Interviewer: What surface does this minibinder cover on its target, a nuclease-like protein from Promicromonospora?

The target sequence is: MGTETSSVPVTVADALPYLRTGRLARGEDLTNNRPARHLIARRRAYFRQNTAAVLRGRLTGRPDEQHRALRRRITGARAGAKELWELVAHRPIWRVLQSVRADGGALELDQLVIGPGGVYTIHTVYRPTLPVTADAAAYEARRTQEILGRATKVPITVRPVIVFVRADQPRVEGPRDGVEVLTDNELVPWLESRRAMLTERELEIVHLAARDRRTWPG

The starting binder is: MTKEQKKIFKHFKKFYRILMKKKKNPEKLSDDDKIDIAHNINQTYVTLTDNGLQEEYKKLIKQ

Modelled complex:
Amino acid sequence: MGTETSSVPVTVADALPYLRTGRLARGEDLTNNRPARHLIARRRAYFRQNTAAVLRGRLTGRPDEQHRALRRRITGARAGAKELWELVAHRPIWRVLQSVRADGGALELDQLVIGPGGVYTIHTVYRPTLPVTADAAAYEARRTQEILGRATKVPITVRPVIVFVRADQPRVEGPRDGVEVLTDNELVPWLESRRAMLTERELEIVHLAARDRRTWPG
Amino acid sequence: MTKEQKKIFKHFKKFYRILMKKKKNPEKLSDDDKIDIAHNINQTYVTLTDNGLQEEYKKLIKQ
Repeated sequence: MGTETSSVPVTVADALPYLRTGRLARGEDLTNNRPARHLIARRRAYFRQNTAAVLRGRLTGRPDEQHRALRRRITGARAGAKELWELVAHRPIWRVLQSVRADGGALELDQLVIGPGGVYTIHTVYRPTLPVTADAAAYEARRTQEILGRATKVPITVRPVIVFVRADQPRVEGPRDGVEVLTDNELVPWLESRRAMLTERELEIVHLAARDRRTWPG
Repeated sequence: MTKEQKKIFKHFKKFYRILMKKKKNPEKLSDDDKIDIAHNINQTYVTLTDNGLQEEYKKLIKQ
């Protein structure tokens, strides 16, 4: 019994019920994540628990520092998503997953980028006021590599990237531990310059595993 | 391709081409527009692949 819908879907969102296969529910498919979803949820929870402090900061012109810090992290993650638009628009074989979380929040990726040049974890830093170190980004890439390696049989290397957004001096203090340090305008040219590391088949396998929420330990 | 697959591909081929047309004028796009375009390009891949149209997607993006 085929469904005879009279309308052609106008957007991907309009098409989702029509094309749903039943394999992944919408909440289980990370391709549905919007940028900064995990940070927006955290900001909303913080606001619920600290409403008076946040409102007082708005009225006095002295913003609540933790609320402000969350908003800055959100700005950074959205800036990364905007920059990656150029990569996807120019070379749409590249795939991007937004707001990937694991291990109760010990792993939080602004983006996971998968393409012919390999797999990259993206951590954005918006207008930093304190020294930035590479150890969290390096950890997240190693952990992502372990998770995806277990879920696939593809030998992948996950490379961590720190992206500075509107930073006067984009630098990392201490050892870099293999972390690439870029400004936002360097990100896409750098990714496009990467040598091919994944075949089309390998790219598909990695993307299928990465988009499945169940791949990522809770 | 089944008849259903042909219908799906025809629709998303149009959708993809609309997205590519919008990207030709990036100076007219807000940051939100750019994010939406990237999201929808990735979603075209997801939708076509989930419906067995992976090879058709590969041909589409080479244009």

Designer: It covers a hydrophobic patch around target Trp85, Val88 and Ala89, a polar loop from Thr31 to Arg34, and charged residues such as Glu204 and Arg211. The binder's second helix makes most of the contacts. All structures and binding outcomes here are computed, and none is measured.

Interviewer: How does the binder fare with phenylalanine 15 to glycine and alanine 38 to tyrosine?

Designer: It is predicted to bind more weakly, so the start remains the working design. Glycine gives up the first helix's packing against target Thr11 and Val12 at that position. Binder Tyr38 keeps target Trp85 but trades Val88 for Lys82, and the pose shifts. The large ring may crowd the interface, though either substitution could be responsible.

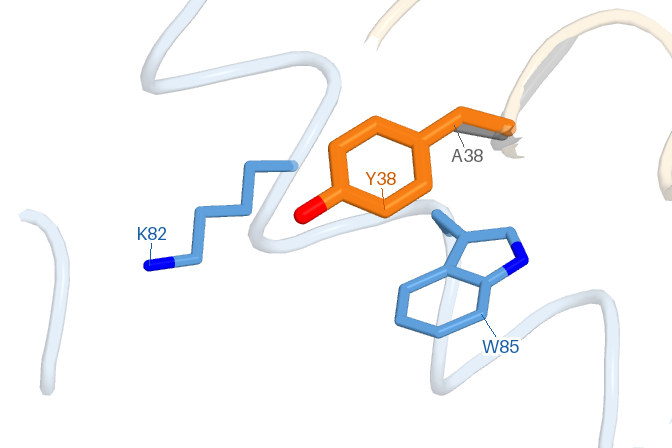
Alanine 38 to tyrosine near target Lys82 and Trp85, with the old binder laid onto the new pose, the old side chain gray, the new orange and target residues blue. Throughout, dashed lines are the polar contacts of just the one model drawn; only those that persist from model to model count as bonds in the text.

Interviewer: What about histidine 11 to glutamine with aspartate 50 to asparagine?

Designer: Predicted binding is about the same, and neither is kept. Binder position 11 has no steady contact either way. Binder Asn50 replaces a salt bridge to target Arg211 with a hydrogen bond, while removing a like charge near target Asp29. Those effects may cancel.

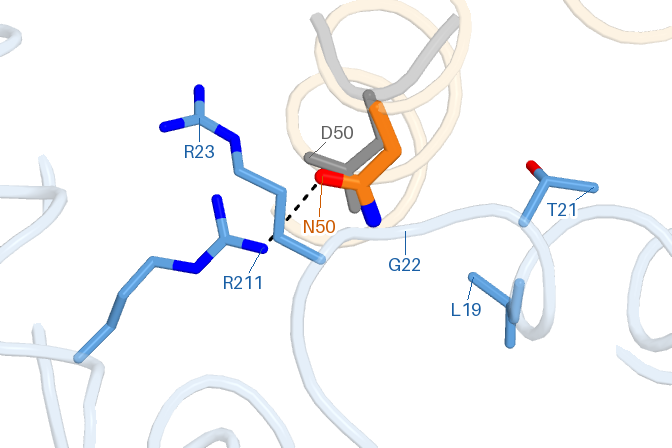
Aspartate 50 to asparagine among target Leu19, Thr21, Arg23 and Arg211.

Interviewer: And methionine 20 to tryptophan with lysine 34 to isoleucine?

Designer: The calculation disfavors the pair, so it is dropped. Binder Trp20 reaches target His90. Binder Ile34 still lies against target Lys82 and Trp85, but the backbone hydrogen bond to Trp85 goes. Binder Lys23 and Leu29 also let go of target Ala89 and Trp85, respectively, which may outweigh the new contacts.

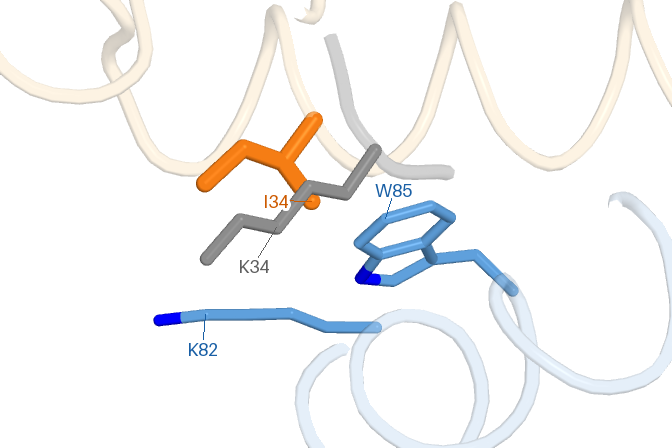
Lysine 34 to isoleucine beside target Lys82 and Trp85.

Interviewer: What follows from isoleucine 35 to glutamine and aspartate 36 to alanine?

Designer: They are predicted to diminish binding greatly, and the working design stands. Binder Ile35 normally nestles against target Pro35, Ala81 and Lys82, while binder Asp36 pairs with target Arg34. The variant cannot be placed reliably, so blaming lost hydrophobic packing or lost charge pairing is an inference.

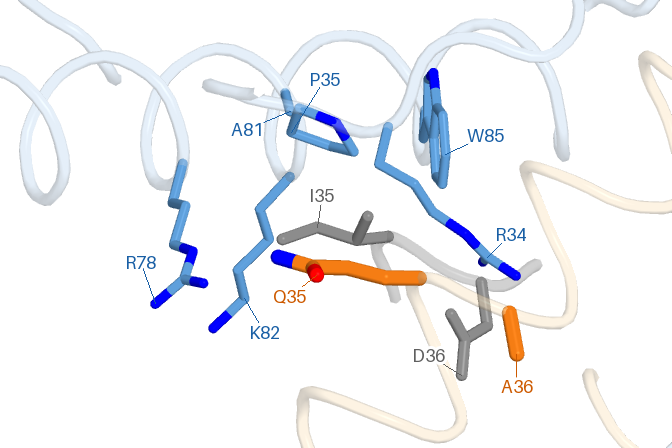
Isoleucine 35 to glutamine and aspartate 36 to alanine, with target Arg34, Pro35, Ala81 and Lys82.

Interviewer: How about isoleucine 37 to phenylalanine with glutamine 54 to lysine?

Designer: This variant is predicted to bind more tightly and becomes the working design. Binder Phe37 keeps target Trp85 and extends to Ala89. On the binder's third helix, Lys54 forms a salt bridge with target Glu204, which glutamine only grazed, although binder Lys58 loses its own bridge there. Broader packing and the new charge pair may both help.

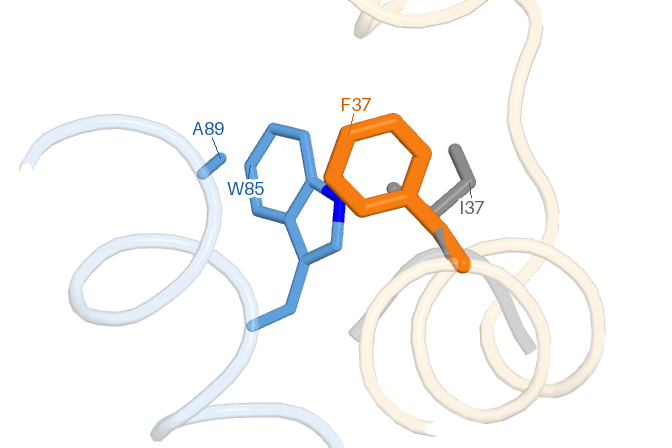
Isoleucine 37 to phenylalanine beside target Trp85 and Ala89.

Interviewer: The next round has leucine 29 to proline and lysine 34 to glutamate. What happens?

Designer: It is strongly disfavored by the calculation and set aside. Binder Glu34 gains a salt bridge to target Lys82, but the pose shifts, and binder positions 26, 29 and 34 all leave target Trp85. A new charge pair apparently cannot make up for uncovering that ring.

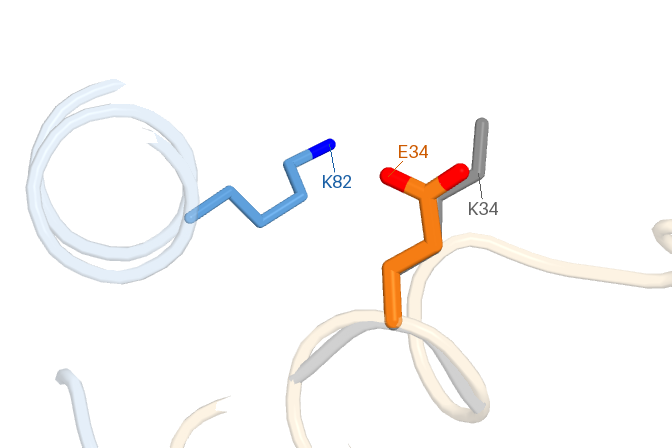
Lysine 34 to glutamate near target Lys82, with the old binder laid onto the new pose.

Interviewer: What do glutamine 43 to lysine and tyrosine 45 to histidine do?

Designer: Together they are predicted to diminish binding, so the pair is not kept. Binder Gln43 touches target Val12 and hydrogen-bonds to Thr31 and Asn32, whereas lysine retains only the Asn32 bond. An amide both donates and accepts hydrogen bonds, which may suit this loop. Binder His45 keeps target Arg95 and exchanges His207 for Pro92, so its share is unclear.

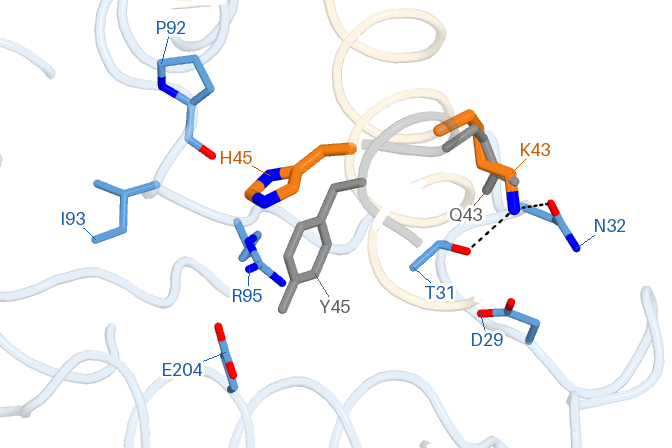
Glutamine 43 to lysine and tyrosine 45 to histidine, with target Thr31, Asn32, Pro92 and Arg95.

Interviewer: And histidine 39 to threonine with glutamine 43 to aspartate?

Designer: That binder is predicted to bind far more weakly and is discarded. In the working design, His39 rests against target Asn32 and Arg34, beside the hydrogen bonds of binder Gln43. Shorter side chains might fail to reach this loop, but no dependable pose emerges to show it.

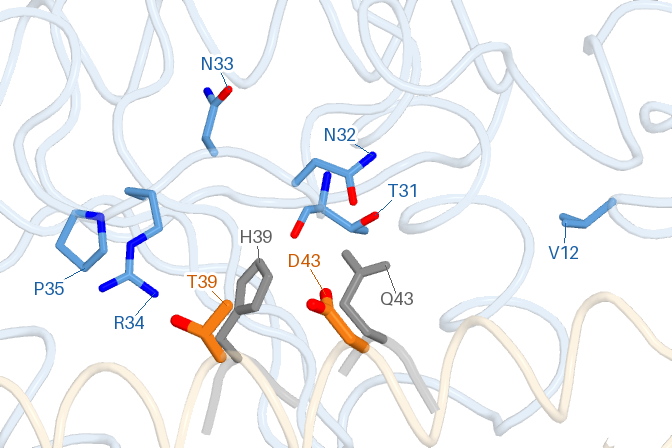
Histidine 39 to threonine and glutamine 43 to aspartate, with target Val12, Thr31, Asn32 and Arg34.

Interviewer: What about lysine 21 to arginine and aspartate 32 to asparagine?

Designer: The calculation shows little preference, so the working design stays. Binder position 21 has no lasting target contact in either form. Binder Asn32 hydrogen-bonds to target Arg78 where aspartate made a salt bridge, suggesting that a neutral polar partner suffices.

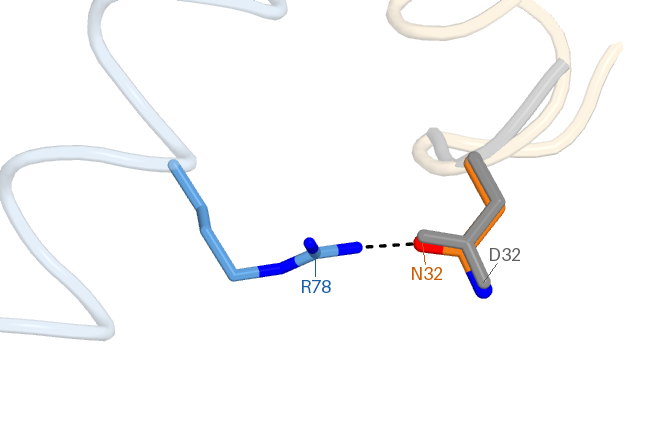
Aspartate 32 to asparagine beside target Arg78.

Interviewer: This round combines lysine 7 to asparagine, isoleucine 35 to leucine, aspartate 36 to valine and lysine 58 to isoleucine. How does it do?

Designer: The calculation disfavors it heavily, and nothing carries forward. Binder Lys7 only brushes target Tyr18, but replacing binder Asp36 and Lys58 removes the charges that pair with target Arg34 and Glu200. Leucine also reshapes the well-packed binder position 35. With no trustworthy pose, the cause stays open.

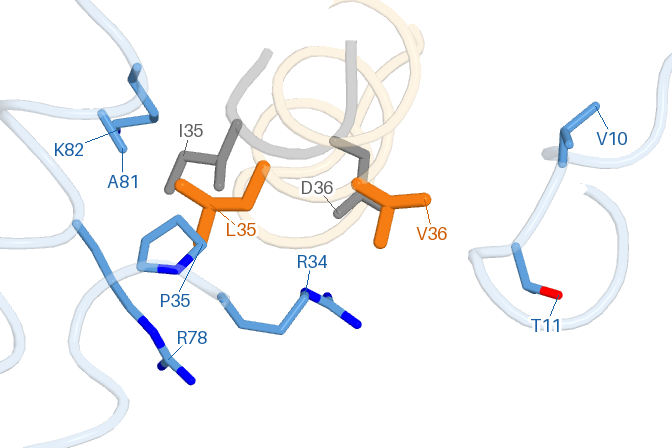
Isoleucine 35 to leucine and aspartate 36 to valine, with target Arg34, Pro35, Arg78, Ala81 and Lys82.

Interviewer: What comes of lysine 34 to valine with phenylalanine 37 to tyrosine?

Designer: Much weaker binding is predicted, so both are dropped. Binder Val34 loses target Trp85, as do binder Pro26 and Leu29, while binder Tyr37 keeps that ring but loses target Ala89. Valine may be too short, or the added hydroxyl may suit this patch poorly.

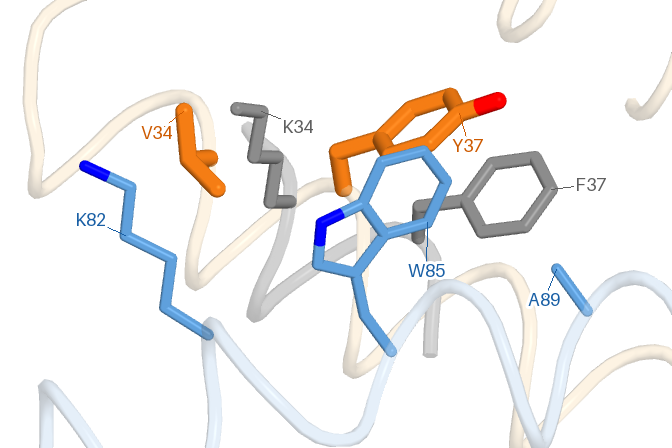
Lysine 34 to valine and phenylalanine 37 to tyrosine, with target Lys82, Trp85 and Ala89.

Interviewer: And lysine 34 to isoleucine with valine 46 to glutamate?

Designer: The pair is predicted to diminish binding sharply and is left behind. Binder Glu46 keeps target Thr31, hydrogen-bonds to His207 and turns packing against Arg211 into a salt bridge. Binder Ile34 retains its contacts, yet binder Pro26 and Leu29 come off target Trp85. Every variant replacing binder Lys34 loses the position 29 contact, so lysine may support that loop, though it never changes alone.

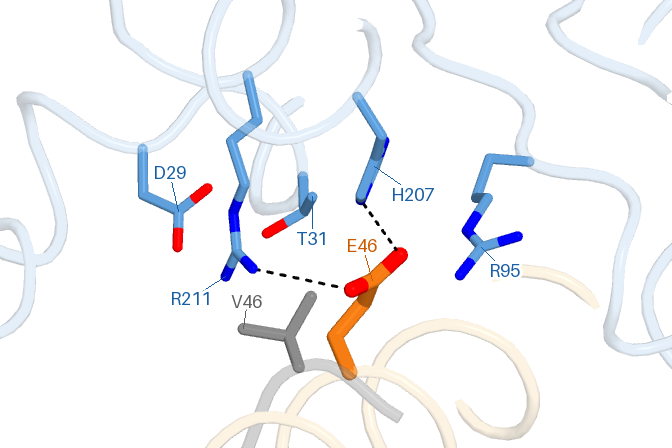
Valine 46 to glutamate among target Asp29, Thr31, His207 and Arg211.

Interviewer: How do lysine 7 to glutamate and histidine 11 to leucine fare?

Designer: They leave predicted binding essentially unchanged and are not adopted. Binder position 7 loses its glancing contact with target Tyr18. Binder position 11 moves from target Asp14 to Pro9 and Tyr18, and binder Phe12 gains target Leu19. Extra packing along the first helix seems to add little here.

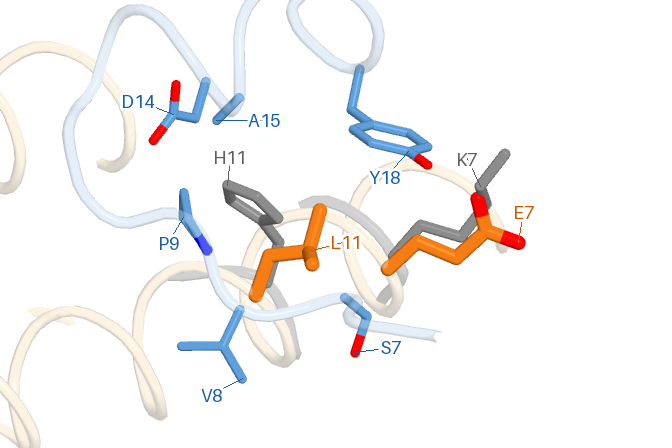
Lysine 7 to glutamate and histidine 11 to leucine, with target Pro9, Asp14 and Tyr18.

Interviewer: What about phenylalanine 15 to isoleucine with glutamate 55 to lysine?

Designer: This pair is favored by the calculation and joins the working design. The contacts do not explain why. Binder Ile15 gives up packing against target Val10, Thr11 and Val12, and binder position 55 has no steady partner before or after.

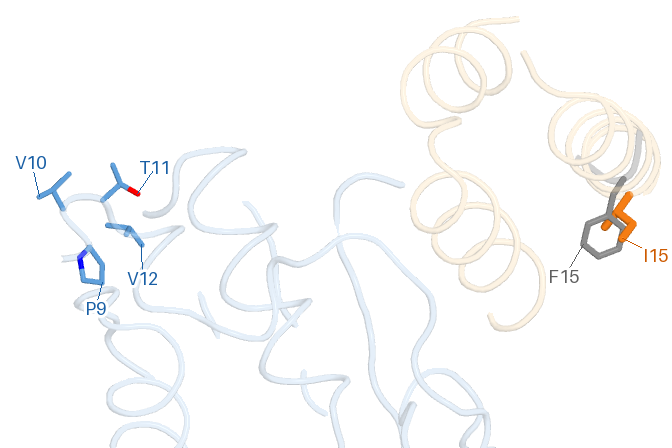
Phenylalanine 15 to isoleucine near target Pro9, Val10, Thr11 and Val12.

Interviewer: What happens with lysine 23 to valine, phenylalanine 37 to isoleucine, isoleucine 41 to leucine and tyrosine 45 to histidine?

Designer: They are predicted to boost binding, and all are kept. The pose shifts. Binder Val23 gives up a hydrogen bond to the backbone of target Ala89 but sits against both Ala89 and Trp85. Binder Ile37 loses target Ala89 and only skims Trp85. Binder position 41 moves from target Val88 to Ala89, while binder Ala38 picks up Val88. Binder His45 keeps target Arg95 without His207. The hydrophobic patch may be better covered overall, but no single substitution can take the credit.

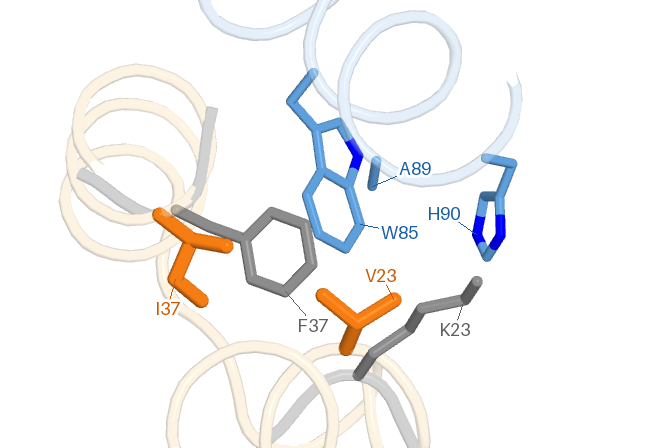
Lysine 23 to valine and phenylalanine 37 to isoleucine near target Trp85, Ala89 and His90, with the old binder laid onto the new pose.

Interviewer: Which design ranks highest overall?

Designer: The one from that round: MTKEQKKIFKHFKKIYRILMKKVKNPEKLSDDDKIDIAHNLNQTHVTLTDNGLKKEYKKLIKQ

It is predicted to bind far more tightly than the start, with a confidently modelled interface. It differs by carrying Ile15, Val23, Leu41, His45, Lys54 and Lys55.

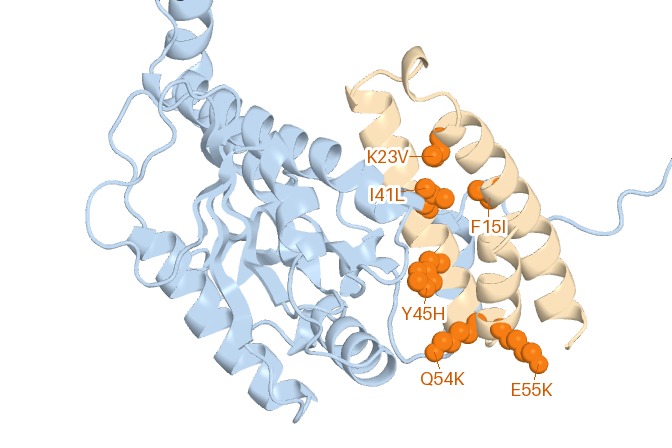
The whole final complex, with the target pale blue, the binder pale orange and side chains that differ from the start as orange spheres.

Interviewer: So what does this target want from a binder?

Designer: The predictions favor nonpolar cover over target Trp85, Val88 and Ala89, supplied by binder Val23, Pro26, Leu29, a small Ala38, Leu41 and the long chain of Lys34. They favor keeping hydrophobic binder Ile35 against target Pro35 and Ala81, acidic binder Asp36 against target Arg34, and binder His39 and Gln43 along the polar loop. Lysines at binder positions 54 and 58 complement target Glu200 and Glu204, while binder positions 32 and 50 appear to tolerate neutral amides.

Because the substitutions come in groups, these preferences are inferences. The calculation disfavors variants that replace binder Lys34 or Gln43, change binder Ile35 and Asp36 together, or pull the binder's loop away from target Trp85, even when they gain a salt bridge.